A nanobody against an RNA recognition motif

The surface covered in this study is the β-sheet face of an RNA recognition motif, together with neighboring loops and part of the tail that follows the domain. In this fold, the sheet is the usual seat for RNA. All structures and effects described here come from computation, and none has been confirmed by experiment.

Target sequence: MQENNKLYVGNLPYTIDDDALANLFAGIEGVEVAEAKVIIDKFSGRSKGFGFVTVANDEMAQVAITAMNGKEVEGREIVVNIAKPMTNRDDRRPSGGGRQNYGRTYR

Starting nanobody: QVQLVESGGGLVQAGGSLRLSCTASGYGFSIYDMAWYRQAPGKERELVAAISSDGSADYADSVKGRFTISRDNTKNTVSLQMDSLKPEDTAVYYCNADALDRAVYYYENFWGQGTQVTVSS

Predicted structure:
Amino acid sequence: MQENNKLYVGNLPYTIDDDALANLFAGIEGVEVAEAKVIIDKFSGRSKGFGFVTVANDEMAQVAITAMNGKEVEGREIVVNIAKPMTNRDDRRPSGGGRQNYGRTYR
Amino acid sequence: QVQLVESGGGLVQAGGSLRLSCTASGYGFSIYDMAWYRQAPGKERELVAAISSDGSADYADSVKGRFTISRDNTKNTVSLQMDSLKPEDTAVYYCNADALDRAVYYYENFWGQGTQVTVSS
């Protein structure tokens, strides 16, 4: 659907900021970057080592995955895949509590 | 989908106390990182306090020692106890949640509608 043009980008070097992330994907032939956002820790402002890139359409998203997934960036092999949409997941019960026939507890 | 509802705001005299509460609907509250932000008229929204899913808390310097953030995963709530209130604490207070699940490449940030806190001198 409309969410197939948003990419999760993981294992990012901590030096990569929003602009650097956008530039990485804008350098790919045939890819137009609409937005790039590195997820940061609220108080320290430091990168959490992952982010999201929105491209113009789902075809560009597939091109970007092919070009970048597993690619070495500043000594790190990055992960690129389609970001999960905001839609409800099949897992509607609380992960830690309600679905559990399993006795899966820890704390 | 997560919905956040704040309560507990109001008018209080300087030196007084209020307790804000934020209730989250939806799954997986125990893995959310929760925070309170505030915004005074004409100012930028600022982070006040945060509490991670493991219960670790941190505070803005301006409220450290006066405010306490806590969470109750059985009730899906995060609370902000505000003691020794000052007129400069007057703002709309917003609840915020980071819902992150890296196993399925999911991240969202959710905001409540806000609750007004007014501290009179």
């Amino acid at each position: 659907m409309q969410e197939n043009n948003k990419l999760y980008v993981g294992n990012l070097p901590y030096t990569i900021d929003d602009d650097a992330l956008a530039n990485l994907f804008a350098g790919i032939e045939g890819v137009e970057v609409a937005e790039a956002k590195v997820i940061i820790d609220k108080f320290s402002g430091r990168s959490k080592g992952f982010g999201f890139v929105t491209v113009a359409n789902d075809e560009m998203a597939q091109v970007a995955i092919t070009a970048m997934n597993g690619k070495e960036v500043e000594g790190r092999e990055i992960v690129v895949n389609i970001a999960k949409p905001m839609t409800n997941r099949d897992d509607r019960r609380p992960s830690g509590g309600g679905r559990q026939n399993y006795g899966r507890t820890y704390r | 989908q997560v919905q956040l509802v704040e309560s507990g705001g109001g008018l209080v005299q300087a030196g007084g106390s209020l307790r804000l509460s934020c209730t989250a609907s939806g799954y997986g509250f125990s893995i959310y990182d929760m925070a309170w932000y505030r915004q005074a008229p004409g100012k930028e929204r600022e982070l006040v306090a945060a509490i991670s899913s493991d219960g670790s808390a941190d505070y803005a310097d301006s409220v450290k020692g006066r405010f306490t953030i806590s969470r109750d995963n059985t009730k899906n709530t995060v609370s902000l106890q505000m003691d020794s209130l000052k007129p400069e604490d007057t703002a709309v207070y917003y609840c915020n949640a980071d819902a992150l699940d890296r196993a399925v490449y999911y991240y969202e940030n959710f905001w409540g509608q806000g609750t007004q806190v007014t501290v009179s001198s």

Residues are numbered sequentially along each chain, not by an antibody scheme. Every swap is in the binder and is made in the parent sequence, the best design up to that round. The starting nanobody has no reliably modelled placement on the target.

1. Asp98→Gln/Tyr106→Trp alters two CDR3 residues whose contacts are unknown. Once the pair is introduced, the predicted interaction weakens. The binder still has no dependable position, so no structural reason can be given, and the pair is dropped.

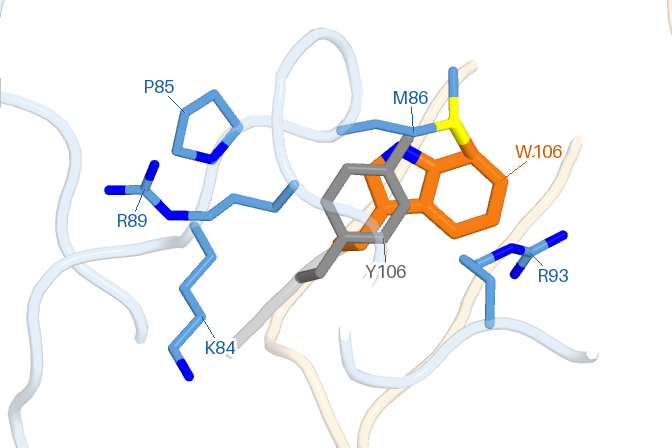
Tyr106→Trp near target Lys84, Pro85 and Met86, with the old side chain gray, the new one orange and target residues blue. Each close-up shows one of several predicted models, with close polar atoms joined by dashes; the discussion ignores those that don't recur across predictions.

2. Tyr105→Asp/Glu108→Asp also changes CDR3 residues with no assignable partners. Evaluated for its effect on modelled binding, it is unfavorable. It trades a ring for a charge and shortens an acid, but the placement remains too uncertain to say which matters. The parent sequence stands.

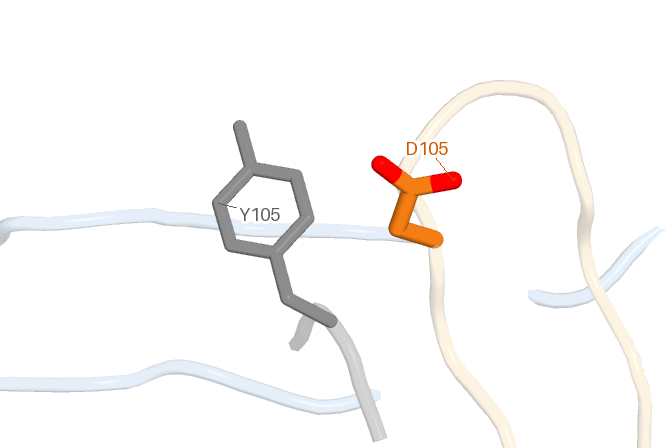
Tyr105→Asp, with the old binder superposed on the new pose and no target residue near enough to draw.

3. Val104→Thr/Tyr106→Ser replaces two more CDR3 residues of unknown contacts. The binder is now predicted to bind more readily, and both swaps are kept. A credible complex appears: Thr104 rests against target Lys84, their backbones hydrogen-bonded, while Ser106 grazes the same lysine. Smaller or more polar side chains may let the loop lie close, though neither swap can be credited alone.

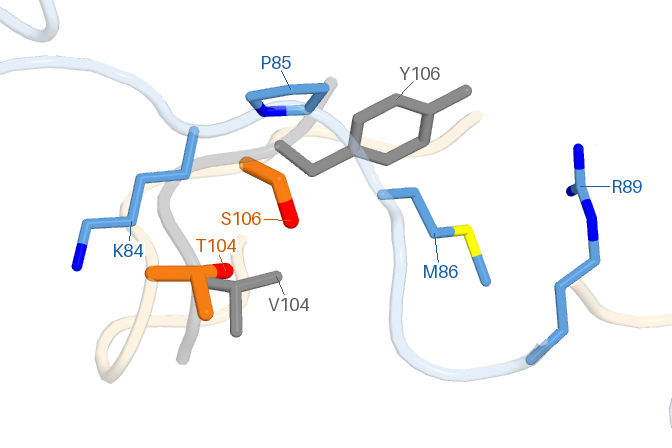
Val104→Thr/Tyr106→Ser beside target Lys84, Pro85 and Met86.

4. Tyr105→Arg/Tyr107→Trp replaces two rings that lie on the sheet. Binder Tyr105 contacts target Tyr8 and Ala83 and hydrogen-bonds to Asn81, while Tyr107 covers target Ile39, Phe50 and Phe52. The change makes predicted binding much weaker and is discarded. No reliable placement survives, perhaps because a cation and a bulkier ring fit this largely apolar face poorly.

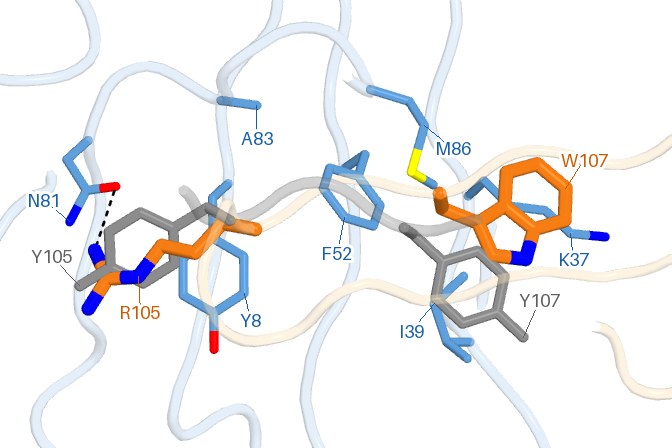
Tyr105→Arg/Tyr107→Trp with target Tyr8, Ile39, Phe52 and Asn81.

5. Leu100→Met/Tyr107→Met changes the leucine that sits against target Tyr8 and Phe50, along with the tyrosine on the adjoining patch. The computed effect on binding is strongly unfavorable, and the parent sequence stays. The complex again becomes uncertain, suggesting that flexible hydrophobic chains cannot stand in for these more defined shapes.

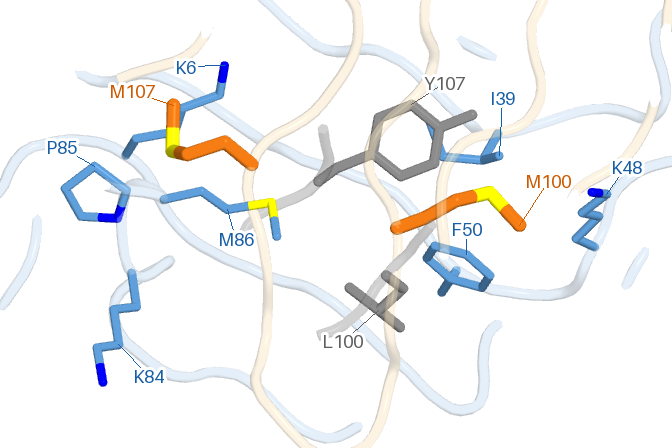
Leu100→Met/Tyr107→Met with target Ile39, Lys48 and Phe50.

6. Tyr27→Leu/Leu100→Tyr pairs a CDR1 residue that has no lasting contact with that same leucine on target Tyr8 and Phe50. With these in place, the modelled interaction weakens, and neither is retained. The binder loses its defined position. A hydroxyl may be awkward among the target's rings, or Tyr27 may support the binder's own loops.

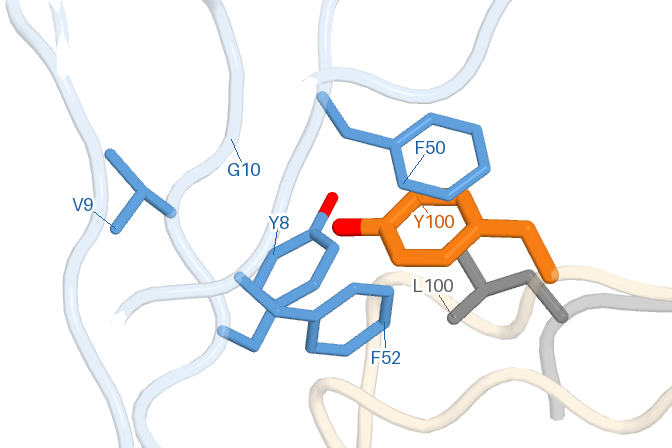
Leu100→Tyr, superposed on the earlier pose, near target Tyr8, Phe50 and Phe52.

7. Gly26→Ala/Tyr59→Phe concerns the periphery, where binder Gly26 brushes the target's Tyr106 and binder Tyr59, in CDR2, brushes target Phe43. The predicted effect on binding is about neutral, so the parent sequence is unchanged. The binder shifts, Ala26 makes no persistent contact, and Phe59 still skims Phe43. The hydroxyl seems dispensable.

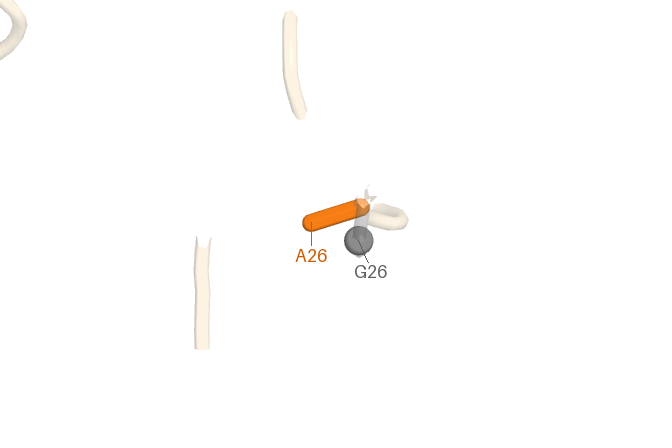
Gly26→Ala, with the old binder superposed on the new pose and no target residue within drawing range.

8. Gly26→Asn/Tyr59→Ser puts polar residues at the same glancing contacts with target Tyr106 and Phe43. The binder is expected to bind much as before, and the pair is not adopted. In a shifted pose, Asn26 finds no regular partner and Ser59 just reaches Phe43. Even the ring at 59 apparently contributes little.

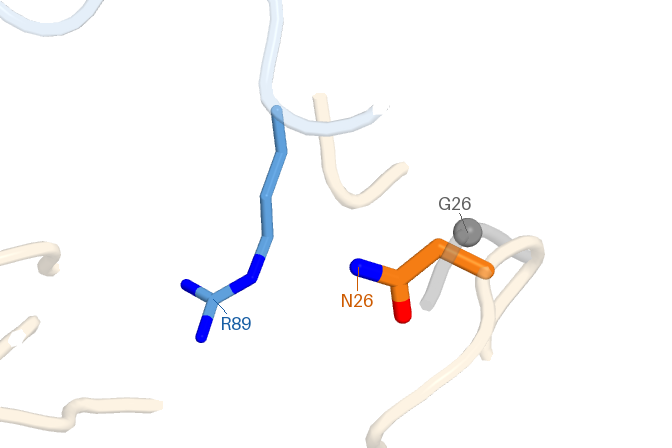
Gly26→Asn near target Arg89, with the old binder superposed on the new pose.

9. Leu100→Phe/Asp101→Gln changes the leucine on target Tyr8 and Phe50 and an aspartate without a consistent partner. It makes predicted binding much stronger and enters the parent sequence. Phe100 spans target Tyr8, Phe50 and Phe52, and as the binder moves, its Ala99, Gln101 and Ser106 gather on target Met86. Binder Asp33 and Asp98 lose their salt bridges to target Lys48, and Tyr107 leaves Phe50. Broader apolar packing probably outweighs these losses, although the two swaps' shares cannot be separated.

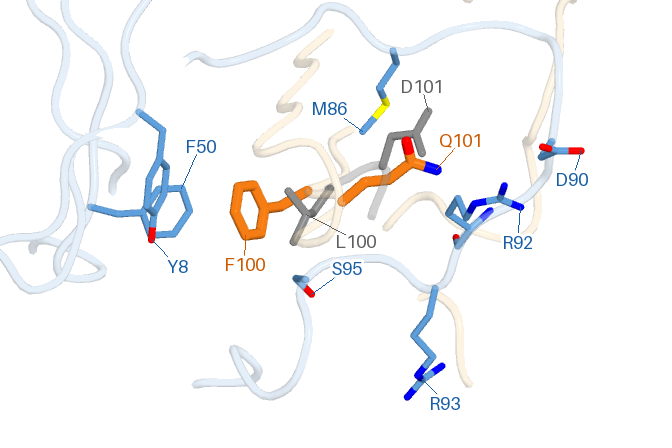
Leu100→Phe/Asp101→Gln with target Tyr8, Phe50 and Met86, the old binder superposed on the new pose.

10. Thr104→Tyr/Tyr107→Phe alters the threonine bonded to the backbone of target Lys84 and the tyrosine on target Ile39 and Phe52. Its computed effect on binding is markedly unfavorable, and it is set aside. Both positions keep their contacts, and Tyr104 even hydrogen-bonds to target Asp90. The pose moves, however, separating binder Tyr105 from target Ala83 and binder Ser106 from target Met86. These losses hardly explain so large a decline.

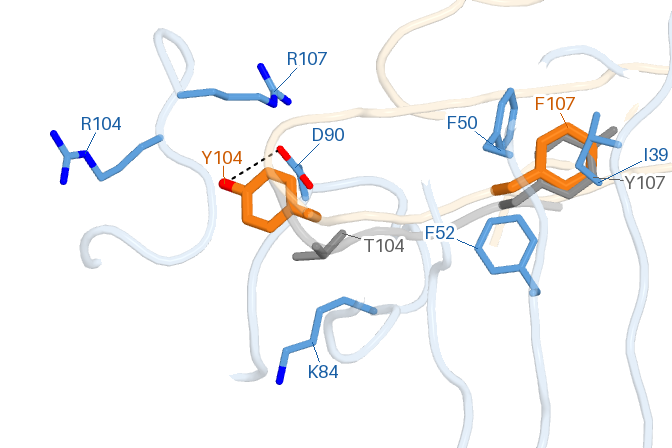
Thr104→Tyr/Tyr107→Phe with target Ile39, Phe52, Lys84 and Asp90.

11. Phe100→Ile/Tyr107→Leu exchanges the rings covering target Tyr8, Ile39, Phe50 and Phe52 for branched aliphatic groups. Once it is introduced, the predicted interaction weakens sharply, so both rings stay. No trustworthy complex remains. Flat side chains plausibly match the target's exposed rings in a way that hydrophobicity alone cannot.

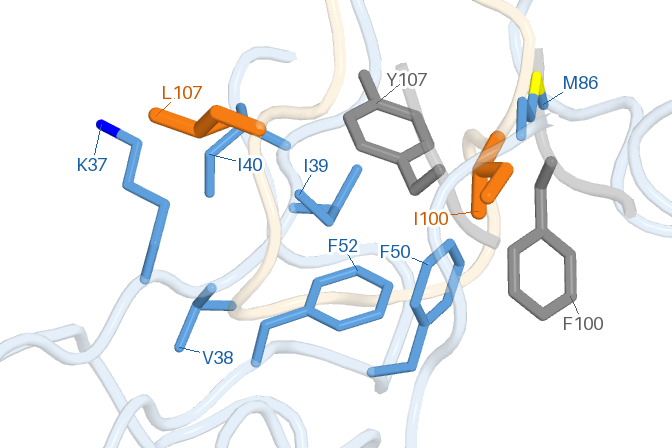
Phe100→Ile/Tyr107→Leu, superposed on the earlier pose, near target Ile39, Phe50 and Phe52.

12. Ile31→Glu/Ala99→Phe changes a CDR1 residue against target Asp91 and a CDR3 residue against target Met86. The verdict on modelled binding is unfavorable, and the parent sequence holds. Glu31 meets target Pro94 instead, and Phe99 touches target Met86 and Arg92, but binder Phe100 slips off target Phe52. The shift may sacrifice packing on the sheet for contacts with the tail.

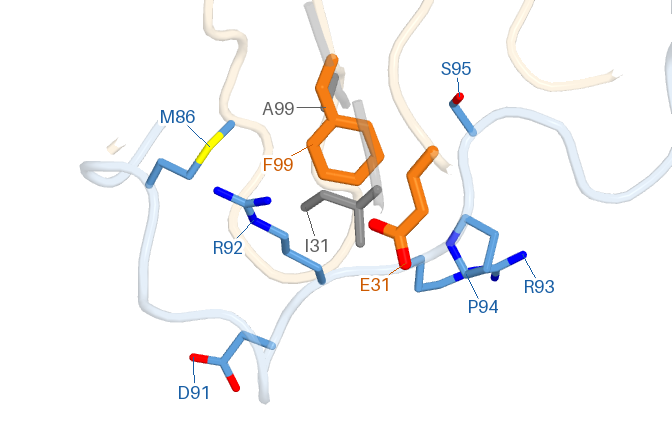
Ile31→Glu/Ala99→Phe with target Met86, Asp91, Arg92 and Pro94.

13. Thr104→Arg/Tyr107→Ser replaces the residue against target Lys84 and the ring over target Ile39 and Phe52. The binder is now predicted to bind far less readily, and the pair is rejected. Its position becomes indeterminate. Serine probably leaves the apolar patch uncovered, and arginine may be repelled by the lysine.

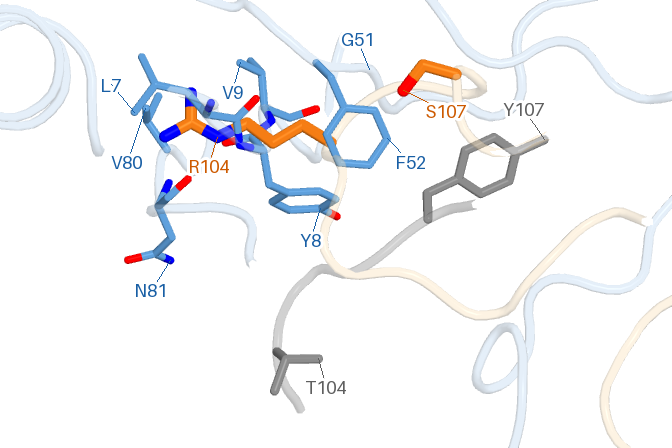
Thr104→Arg/Tyr107→Ser, superposed on the earlier pose, near target Tyr8, Phe52 and Asn81.

14. Ser53→Arg/Tyr107→Asp charges a CDR2 position with no stable contact and the position over target Ile39 and Phe52. It makes computed binding much weaker and is not carried forward. No convincing placement is found. Burying a carboxylate there would be costly, but every replacement of Tyr107 has fared badly, so losing the tyrosine itself is the simpler inference.

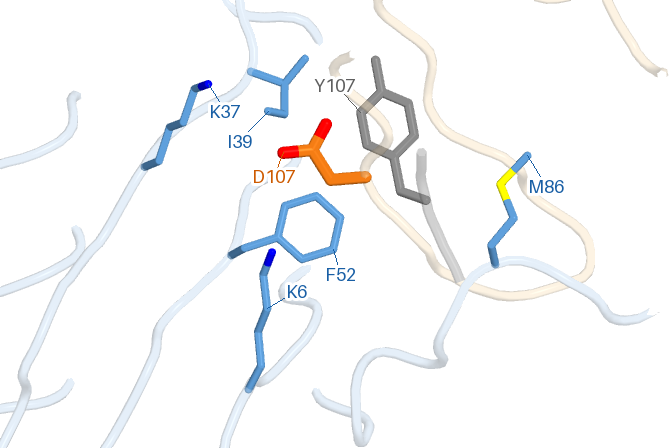
Tyr107→Asp with target Lys37, Ile39 and Phe52.

15. Tyr59→Ile/Phe100→Gln removes a light touch on target Phe43 and the ring across target Tyr8, Phe50 and Phe52. The predicted effect on binding is unfavorable, leaving the parent sequence in place. Ile59 has no lasting contact, and Gln100 reaches only Phe50, which binder Tyr107 regains as the pose shifts. Binder Leu47 and Ala99 part from target Lys42 and Met86 respectively, and Tyr105 loses its hydrogen bond to target Asn81. Given the earlier tolerance at 59, the missing phenyl ring is the likelier cause.

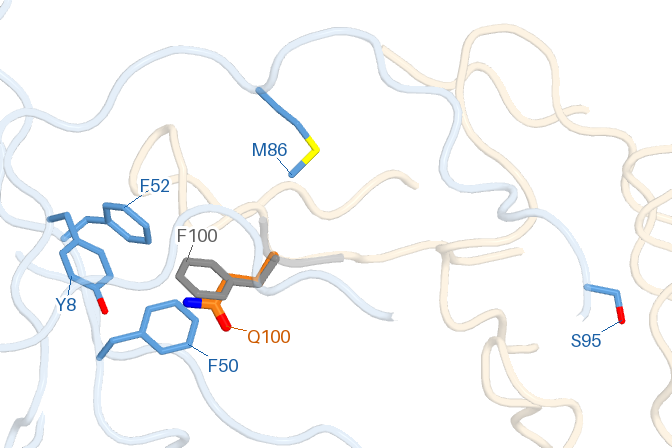
Phe100→Gln with target Tyr8, Phe50 and Phe52.

16. Asp58→Val/Phe110→Arg changes a CDR2 aspartate lying against target Phe43 and a CDR3 residue with no persistent contact. With this pair, the modelled interaction strengthens, and both swaps are kept. Val58 stays on Phe43, while Arg110 remains unengaged. The binder resettles: its Asp33 and Ser52 join Phe43, its Ala50 gains target Lys42, and its Leu47 leaves both. Valine probably suits a phenyl ring better than a carboxylate does, though an indirect contribution from Arg110 is possible.

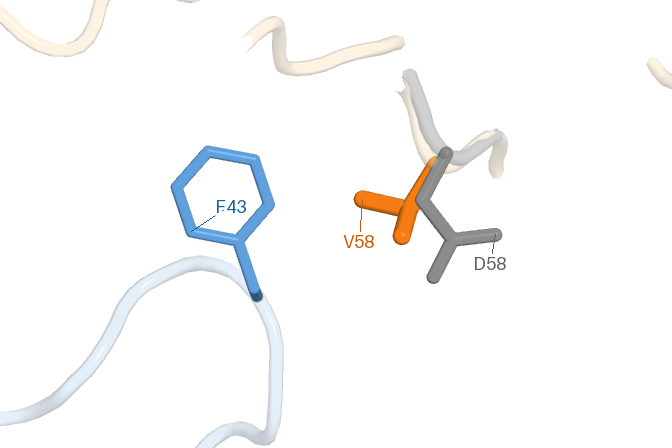
Asp58→Val beside target Phe43, with the old binder superposed on the new pose.

The best design carries Asp58→Val/Leu100→Phe/Asp101→Gln/Val104→Thr/Tyr106→Ser/Phe110→Arg. It is predicted to bind far better than the start, with moderate confidence in its interface.

Final nanobody: QVQLVESGGGLVQAGGSLRLSCTASGYGFSIYDMAWYRQAPGKERELVAAISSDGSAVYADSVKGRFTISRDNTKNTVSLQMDSLKPEDTAVYYCNADAFQRATYSYENRWGQGTQVTVSS

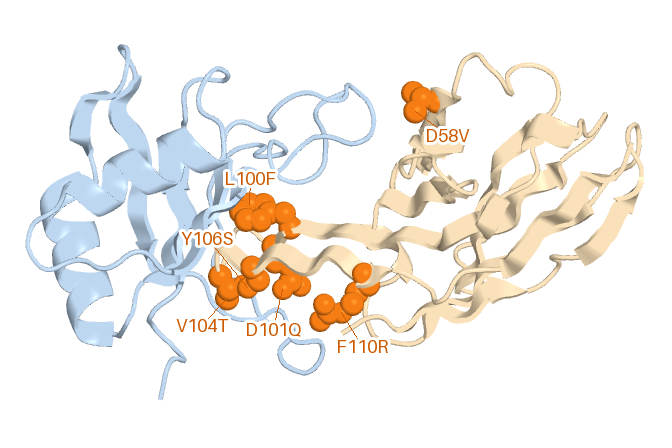
The final complex, with the target pale blue, the binder pale orange and side chains that differ from the start as orange spheres.

The predictions favor a binder that lays CDR3 rings on the sheet: Phe100 on target Tyr8, Phe50 and Phe52, Tyr105 on target Tyr8, Asn81 and Ala83, and Tyr107 on target Ile39 and Phe52. Beside these, they favor small polar residues at 104 and 106, both hydrogen-bonded to the backbone of target Lys84, with binder Gln101, Ser106 and Glu108 around target Met86.

The target's Lys42 and Phe43 form a second foothold. Compact binder residues, including Ala50, Ser52 and Val58, fit against the phenyl ring, while binder Asn96 and Asp98 offer the lysine a hydrogen bond and a salt bridge. Binder positions 26 and 59 appear tolerant.

The predictions argue against replacing Tyr107, even with another aromatic, against exchanging Phe100 for an aliphatic or polar residue, and against charge at 105 or bulk at 99 and 104. Because every swap is tested with a partner, each of these preferences remains an inference.